The target is a DUF985 domain-containing protein from Gammaproteobacteria.

Target sequence: MKHYQHWIDHLQLTPHPEGGYYRRIYESKHPIQTDNGKRHSATAIQFLLTSGDFSAWHRIKSDELWFYQQGCPLVIRSINSAGELSETYLGAEHELTACVSANTWFCSEPITAKPSDYSLVSCMVTPGFDFADFEMGKKEQLAAHYPKHTALINRLCRD

Starting minibinder: SLSQKEKREEARKMFFAFMKEYAGDSFSDKEIEKFFERLEKNYLKQHDGKVDWADFMEYYTKFMSQ

Here is the predicted structure of the unmutated complex.
Amino acid sequence: MKHYQHWIDHLQLTPHPEGGYYRRIYESKHPIQTDNGKRHSATAIQFLLTSGDFSAWHRIKSDELWFYQQGCPLVIRSINSAGELSETYLGAEHELTACVSANTWFCSEPITAKPSDYSLVSCMVTPGFDFADFEMGKKEQLAAHYPKHTALINRLCRD
Amino acid sequence: SLSQKEKREEARKMFFAFMKEYAGDSFSDKEIEKFFERLEKNYLKQHDGKVDWADFMEYYTKFMSQ
């Protein structure tokens, strides 16, 4: 496995506010109107999570499909409206695709062995991604709402 | 005529204004500050410890608005 810096350089990735590194690779030319404004009908990114990093608890107002590309396995954790935790593993020997439904709190992290390791995925968001729809989880507020998951919330928030 | 410290502070203020305009209330002030610092570290790593603040702002605000 190559060092994660190879992919950051090769794919021209930059830090994401949630964690990891990304670059937008697709924007639909067909705008649609949503309750929160005009959006591309779909957007997609390449997304890299490096050893020891994570995609913090967050939610958006669109569905997000995750497509495994390369590297170590990655776990996606989500909390549904009933407060139930789900885990989906992406990887060469796991699921290759997952969908996180709109308005669902979720996070993810790579399952790595070496400090140079990573997980590389593609993510598609429909309706297209806009940071105005993006909400980062806050430890105290999110843990108060889902007390059964306090340990995971505290570990995987960025505040 | 501005010092590097003054250029950094100007860039930081512009980045805050951009984030508030572009992302509204999605990020707290503290989260924006932490994200600015992560972008600064990433830029320095890729530019041998040197920052051109005009280039920094153009690159990251363009990248985020995509």
């Amino acid at each position: 496995m190559k060092h994660y810096q190879h992919w950051i350089d090769h794919l021209q990735l930059t830090p994401h506010p949630e964690g990891g590194y990304y670059r937008r690779i697709y924007e639909s030319k067909h705008p649609i109107q949503t309750d929160n404004g005009k959006r591309h009908s779909a957007t997609a990114i390449q997304f890299l999570l490096t050893s020891g990093d994570f995609s913090a608890w967050h939610r958006i107002k669109s569905d997000e499909l995750w497509f495994y590309q390369q590297g170590c396995p990655l776990v996606i954790r989500s909390i549904n409206s009933a407060g139930e935790l789900s885990e989906t593993y992406l990887g060469a020997e796991h699921e290759l695709t997952a969908c996180v439904s709109a308005n669902t709190w979720f996070c993810s992290e790579p399952i790595t062995a070496k400090p140079s390791d990573y997980s590389l995925v593609s993510c598609m968001v429909t309706p297209g991604f806009d940071f105005a729809d993006f909400e980062m989880g806050k430890k105290e507020q999110l843990a108060a709402h889902y007390p059964k998951h306090t340990a995971l919330i505290n570990r995987l928030c960025r505040d | 005529s501005l010092s590097q410290k003054e250029k950094r502070e100007e860039a930081r203020k512009m980045f805050f204004a951009f984030m508030k305009e572009y992302a509204g209330d999605s990020f707290s002030d503290k989260e924006i500050e932490k994200f600015f610092e992560r972008l600064e570290k990433n830029y320095l790593k890729q530019h041998d410890g040197k920052v051109d603040w005009a280039d920094f702002m153009e690159y990251y605000t363009k990248f985020m608005s995509q």

Every structure here is a prediction, and every statement about binding is inferred from those structures without any measurement.

## Variant 1: K34H and Q66M

Q: Do K34H and Q66M weaken predicted binding relative to the working design, the best so far and initially the starting minibinder?

A: No, predicted binding is about unchanged, and neither mutation is kept. Binder K34, in helix 2, hydrogen-bonds to the backbone of target R158, a residue that histidine only grazes. M66 retains the bond to target R24, which uses the binder's backbone. Binder Y59 and Y60 lose contact with target T14, at little apparent cost.

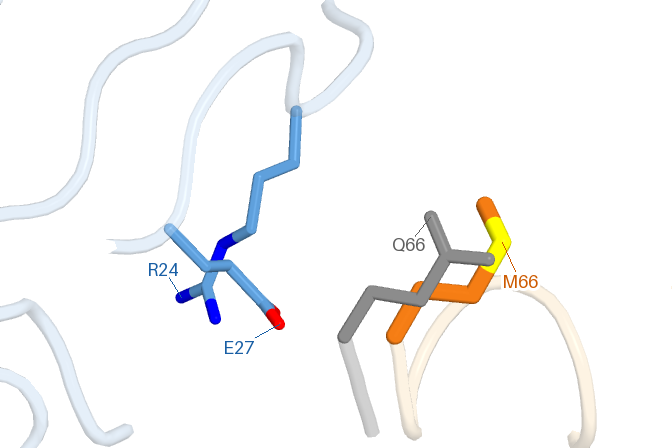
Q66M near target R24 and E27, with the old side chain gray, the new one orange and target residues blue. Here and below, any dashes link polar atoms that lie close in one sampled model; the text counts only contacts that most of the models share.

## Variant 2: R38Q

Q: Which direction does predicted binding move with R38Q?

A: Downward, so arginine stays. From helix 2, binder R38 hydrogen-bonds to the backbone of target H16, whereas glutamine just rests against target P15. The shorter, neutral side chain probably cannot reach as far or donate as strong a bond.

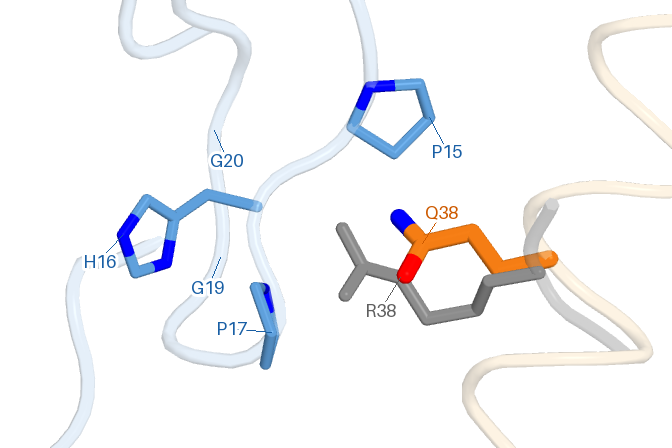
R38Q beside target P15, H16 and P17.

## Variant 3: K45S and M64L

Q: Compare the K45S/M64L variant with the working design: which is predicted to bind more tightly?

A: The variant, and both mutations carry forward. Binder K45 only brushes target Q5, and serine makes no lasting contact. In helix 3, M64 lies against target F131, while leucine reaches both F131 and P17. A branched hydrophobic group plausibly fits these rings better, though the paired change leaves the credit unassigned.

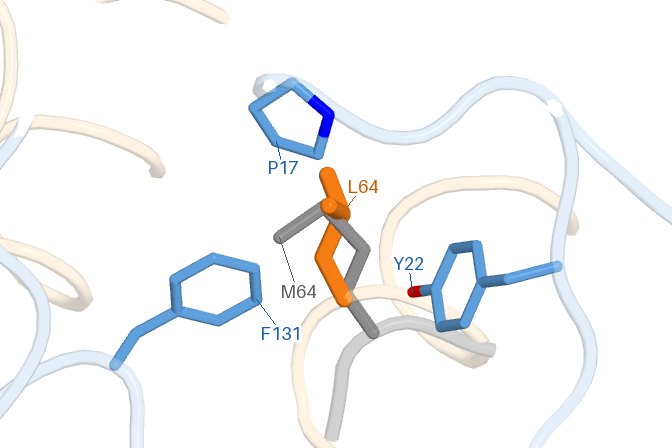
M64L among target P17, Y22 and F131.

## Variant 4: Q66Y

Q: A basic question, but what does Q66Y do to predicted affinity?

A: It reduces it, so glutamine remains. At the binder's C-terminus, both residues lie against target R24 and hydrogen-bond to it through their own backbone. These matching contacts do not explain the decline.

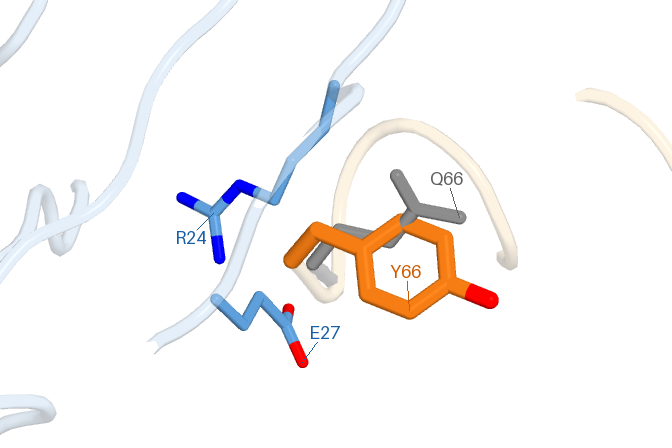
Q66Y near target R24 and E27.

## Variant 5: K34Q and L64F

Q: Is the K34Q/L64F variant expected to bind less or more avidly than the working design?

A: Less avidly in the model, and it is dropped. Q34 loses lysine's hydrogen bond to the backbone of target R158, while F64 meets target P17 and F131 as leucine does. Binder F63 loses a backbone hydrogen bond to target Y22, and Q66 stops packing against target R24. The larger ring may disturb the end of helix 3, but either mutation could contribute.

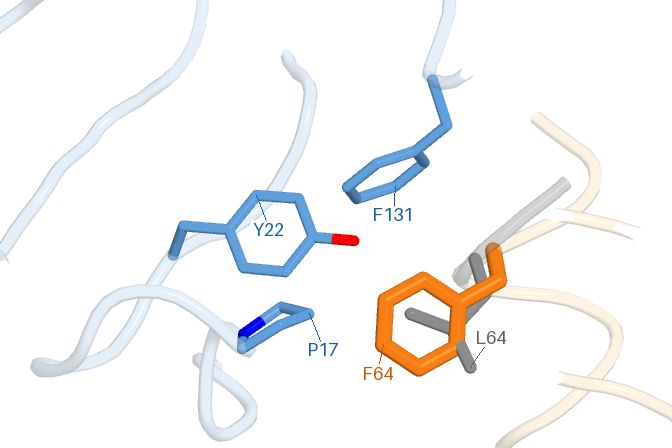
L64F among target P17, Y22 and F131.

## Variant 6: A23M and F35A

Q: Do A23M and F35A make this a weaker binder in the model?

A: Yes, far weaker in the prediction, and both are discarded. Binder A23, in a loop, only grazes target F131, while F35 in helix 2 covers target P15, H16 and P17. The variant cannot be placed reliably on the target, so its contacts are unknown. Removing the ring is a plausible cause, though the added methionine may also interfere.

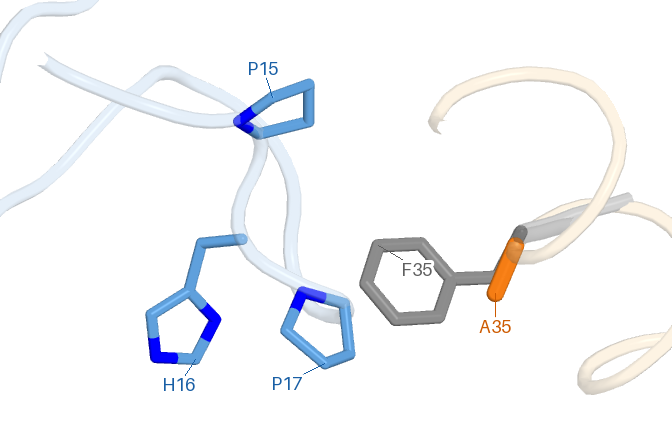
F35A beside target P15, H16 and P17, with the variant laid onto the earlier design's pose.

## Variant 7: F27N

Q: Which way does computed binding move with F27N?

A: Sharply downward, so phenylalanine stays. Binder F27 reaches from its loop into a hydrophobic patch formed by target P17, F131, F134 and M136. Asparagine merely skims target M136 and K138, and is probably too small and polar to cover that surface.

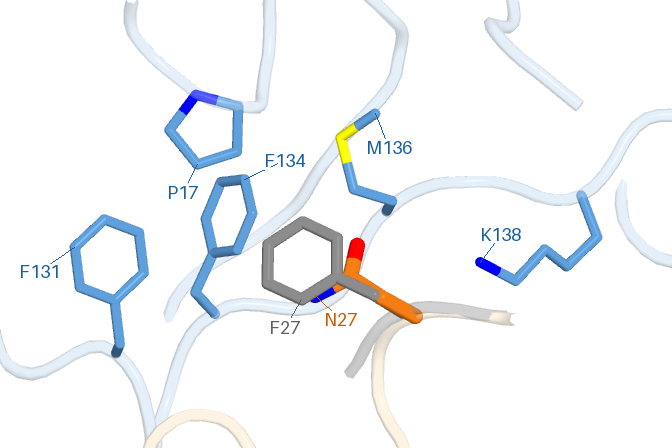
F27N with target P17, F131, F134, M136 and K138.

## Variant 8: S26A and N42D

Q: Which is predicted to bind more tightly, the S26A/N42D variant or the working design?

A: Neither; they look equivalent, and the working design stands. Binder S26 hydrogen-bonds to the backbone of target F131 and F134 and, through its own backbone, to K138. Alanine keeps only the packing against F134. D42 touches target P15 as asparagine does. Binder A23 gains contact with target F131, while Q66 stops packing against target R24. The serine's bonds seem dispensable in this combination.

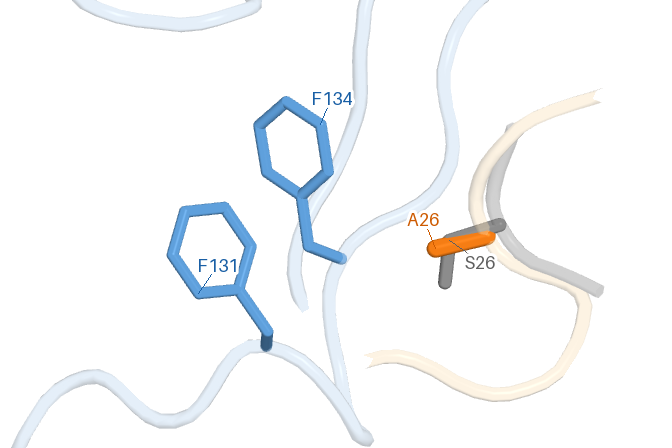
S26A beside target F131 and F134.

## Variant 9: R38N

Q: What does R38N do to predicted affinity?

A: It reduces it greatly, and R38 is retained. Like glutamine, asparagine touches target P15 but misses the hydrogen bond to the H16 backbone. Removing a positive charge near target R158 evidently does not compensate. The shorter amide fares worse than the longer one, which suggests that reach matters.

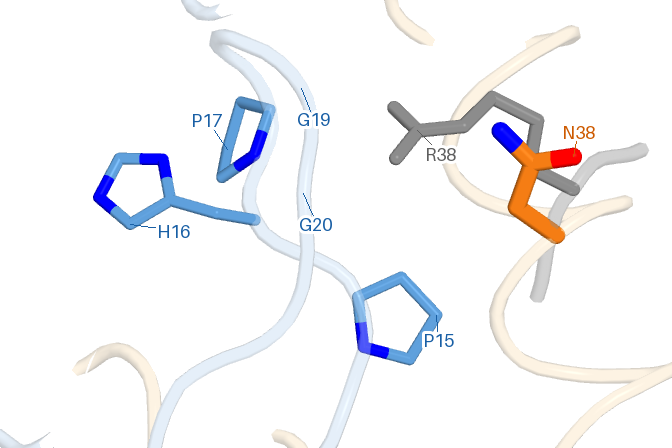
R38N beside target P15, H16 and P17.

## Variant 10: F27T and E31A

Q: May I ask whether the F27T/E31A variant is modelled as binding less or more avidly than the working design?

A: Less avidly in the model, so neither mutation is kept. T27 only brushes target F134 and M136, leaving much of phenylalanine's patch uncovered. A31, in helix 2, grazes M136 and gives up glutamate's salt bridge with target K138, along with its possible repulsion from D159. Binder Q66 also leaves target R24. The decline fits a need for bulk at position 27, without isolating it.

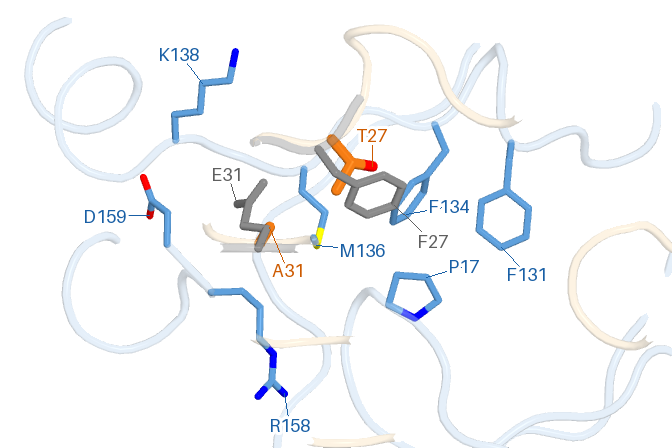
F27T and E31A with target P17, F134, M136, K138 and D159.

## Variant 11: E31F and N42H

Q: Do E31F and N42H weaken predicted binding?

A: No, they strengthen it in the model, and both join the working design. Binder F31 trades the salt bridge with target K138 and the like charge of nearby D159 for packing against target P17, M136 and R158. Where N42 touches only target P15, histidine also meets T14 and Y21 and hydrogen-bonds to the L13 backbone. Both rings plausibly bury more surface, but their contributions cannot be separated.

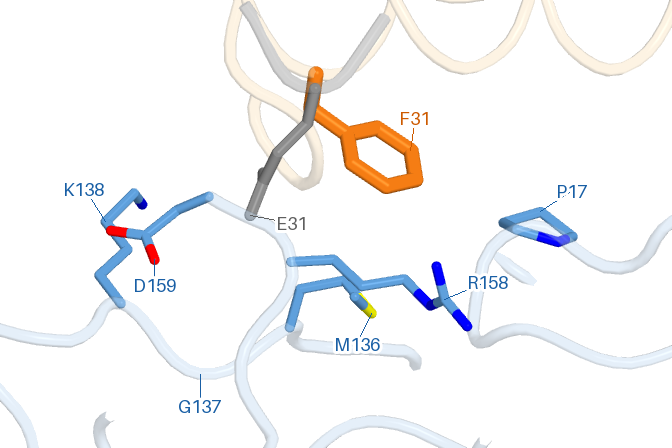
E31F with target P17, M136, K138, R158 and D159.

## Variant 12: D25G

Q: In which direction does D25G move expected binding?

A: Upward, and glycine carries forward. Neither residue at this binder loop position has a persistent target contact, and binder F27 even loses touch with target F131. The contacts do not account for the gain, though glycine may let the loop turn more easily.

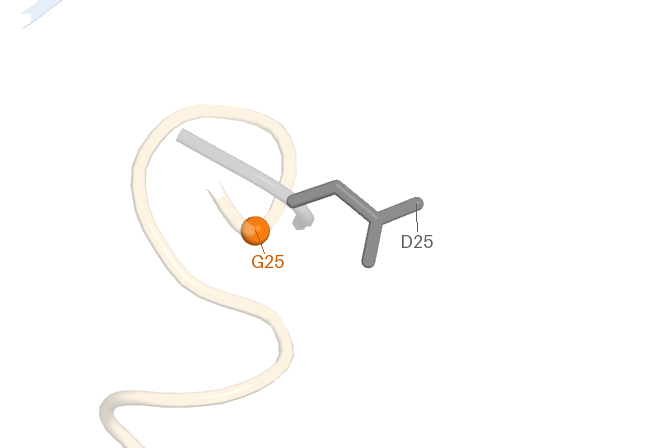
D25G, with no target residue close enough to be drawn.

## Variant 13: F27W and F31E

Q: Compare the F27W/F31E variant with the working design: which has the tighter predicted binding?

A: The working design, by a wide margin, so it stays. Binder W27 keeps target P17 and F134 but loses M136. E31 restores the salt bridge with target K138 while surrendering the packing against P17, M136 and R158. Binder Q66 regains its backbone bond to target R24. Neither new residue covers M136, which may explain the drop.

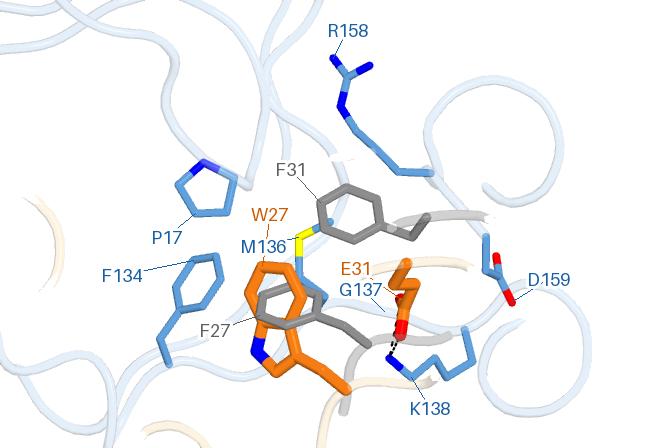
F27W and F31E with target P17, F134, M136, K138 and R158.

## Variant 14: L64F

Q: What does L64F alone do to computed affinity?

A: It lowers it, so leucine remains. Both side chains meet target P17 and F131. Binder S26 gains contacts with target E135 and the M136 backbone, but F63 loses target R23. As in variant 5, neighbouring F63 gives something up, suggesting that a ring at position 64 crowds the end of the helix.

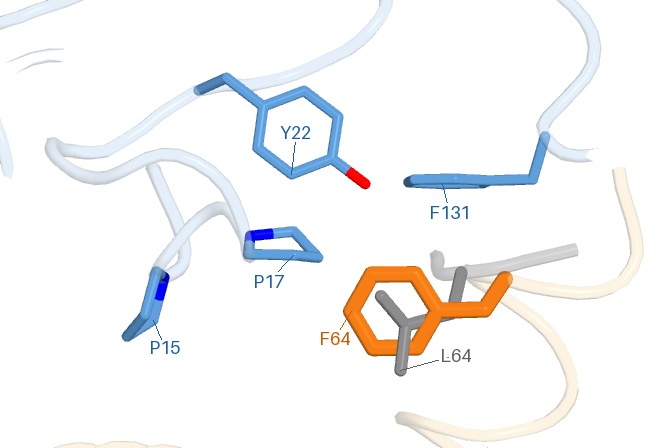
L64F among target P15, P17, Y22 and F131.

## Variant 15: Y22K

Q: Is the Y22K variant predicted to bind less or more avidly than the working design?

A: More avidly in the model, and it becomes the working design. Binder Y22 rests against target F131, which lysine hardly reaches. However, binder A23 now forms a backbone-to-backbone hydrogen bond with F131, and S26 contacts target E135 and bonds to the M136 backbone. Removing the ring may let the loop settle closer.

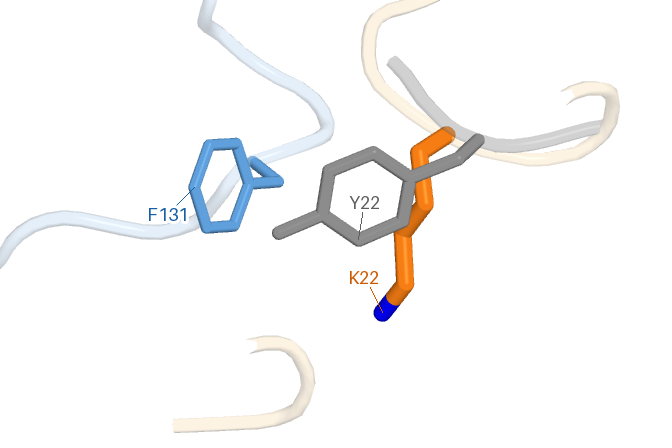
Binder Y22K beside target F131.

## Variant 16: F27Y and F63M

Q: Do F27Y and F63M make this a weaker binder in the prediction?

A: No, predicted binding holds about level, and neither is adopted. Binder Y27 keeps target P17, F134 and M136 but misses F131, which F27 again touches in the working design. F63 lies against target T14, Y22 and R23, whereas methionine makes only glancing contacts. The backbone bond to target F131 shifts from binder A23 to Q66, S28 gains target D159, and R38 loses a salt bridge with target D53. Gains may offset losses.

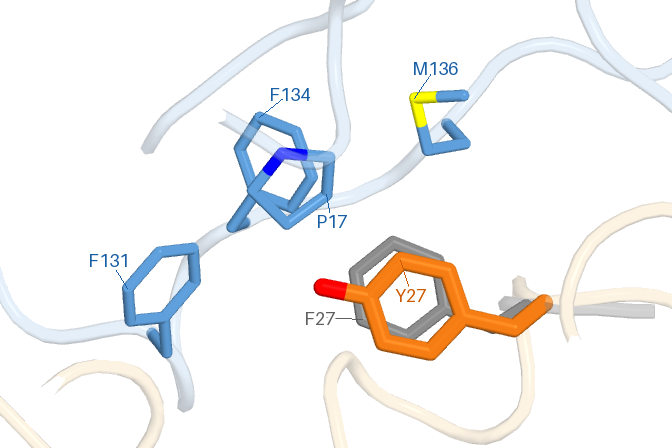
F27Y with target P17, F131, F134 and M136.

## Variant 17: F35V

Q: Which direction does modelled binding take with F35V?

A: Steeply downward, so F35 stays. Of target P15, H16 and P17, valine reaches only P17. Although binder K22 gains target F131, A23 loses its hold on F131 and F134, and S26 leaves E135. The ring seems to support the loop's placement as well as its own contacts.

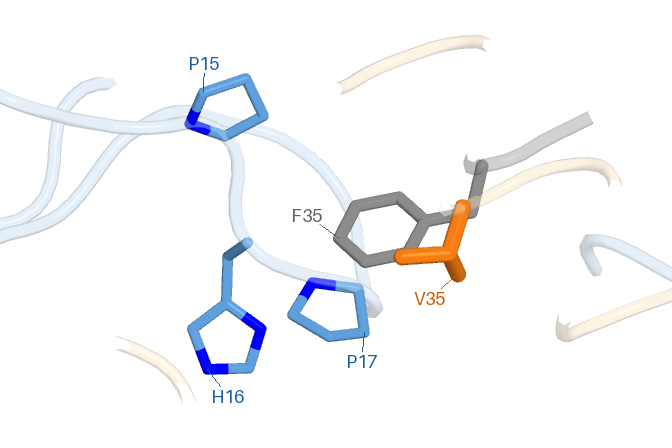
F35V beside target P15, H16 and P17.

## Variant 18: S28T

Q: Between the S28T variant and the working design, which is expected to bind more tightly?

A: Neither; they look alike, and serine stays. Binder S28, in the loop, just brushes target D159, while threonine packs against K138 and D159. An extra methyl group beside these charged residues apparently adds little.

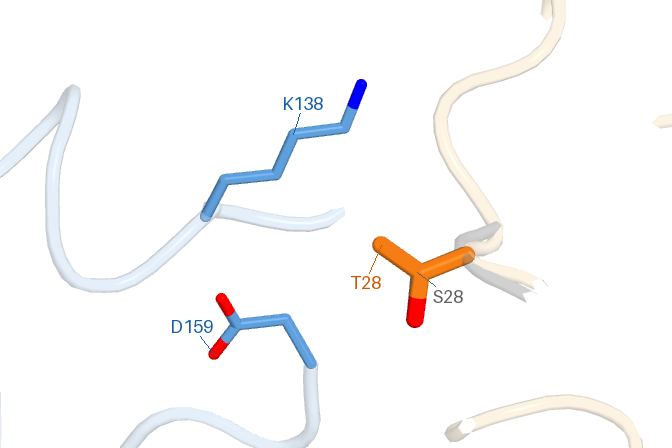
S28T beside target K138 and D159.

## Variant 19: F35M and L64I

Q: What do F35M and L64I do to predicted affinity?

A: They reduce it greatly, and both are set aside. Binder M35 still touches target P15, H16 and P17, while I64 keeps F131 but loses P17. Binder A23 and S26 lose the same contacts as with F35V, though Q66 gains a backbone bond to target R24. Flexible methionine may be a poor substitute for a flat ring, but isoleucine could share the blame.

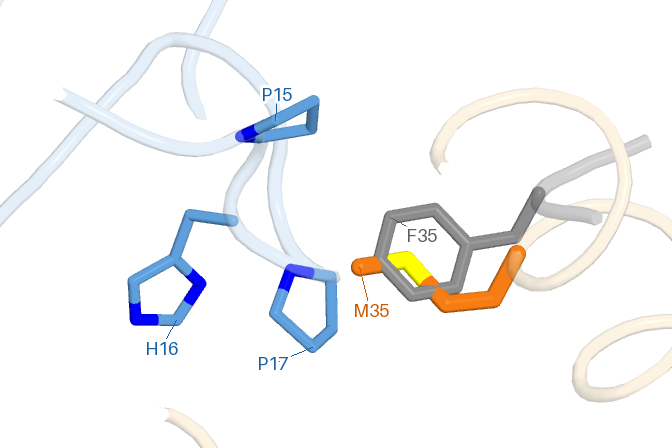
F35M beside target P15, H16 and P17.

## The resulting design

The best design overall is variant 15, carrying Y22K, D25G, E31F, N42H, K45S and M64L. It is predicted to bind far better than the starting minibinder, with a confidently modelled interface.

Final sequence: SLSQKEKREEARKMFFAFMKEKAGGSFSDKFIEKFFERLEKHYLSQHDGKVDWADFMEYYTKFLSQ

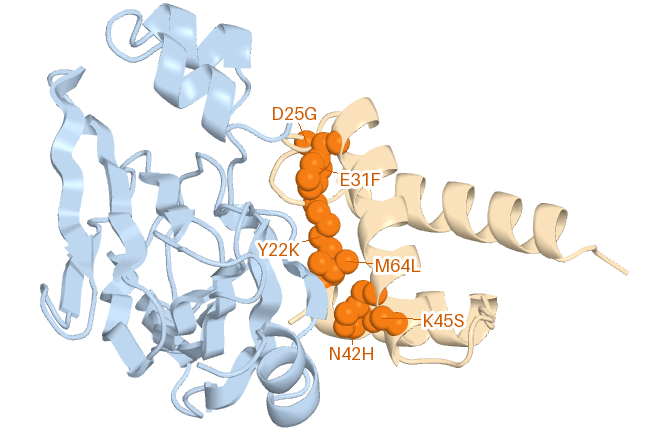
The final complex, with the target pale blue, the binder pale orange and side chains that differ from the start as orange spheres.

## What this target wants

The predictions favor hydrophobic cover over target P15 to P17 and the neighbouring F131, F134 and M136. Binder positions 27 and 35 do best with phenylalanine, although tyrosine at 27 is tolerated alongside F63M. Position 64 favors leucine over phenylalanine.

Arginine is favored at binder position 38, where it reaches the backbone of target H16 and pairs with D53. F31 and H42 help as a pair, extending the interface toward target M136 and Y21. The binder loop does better with K22 and G25, perhaps by settling against the target's backbone.

The predictions argue against small side chains at binder positions 27 and 35, shorter amides at 38, tyrosine at 66, and the combinations F27W/F31E and F35M/L64I.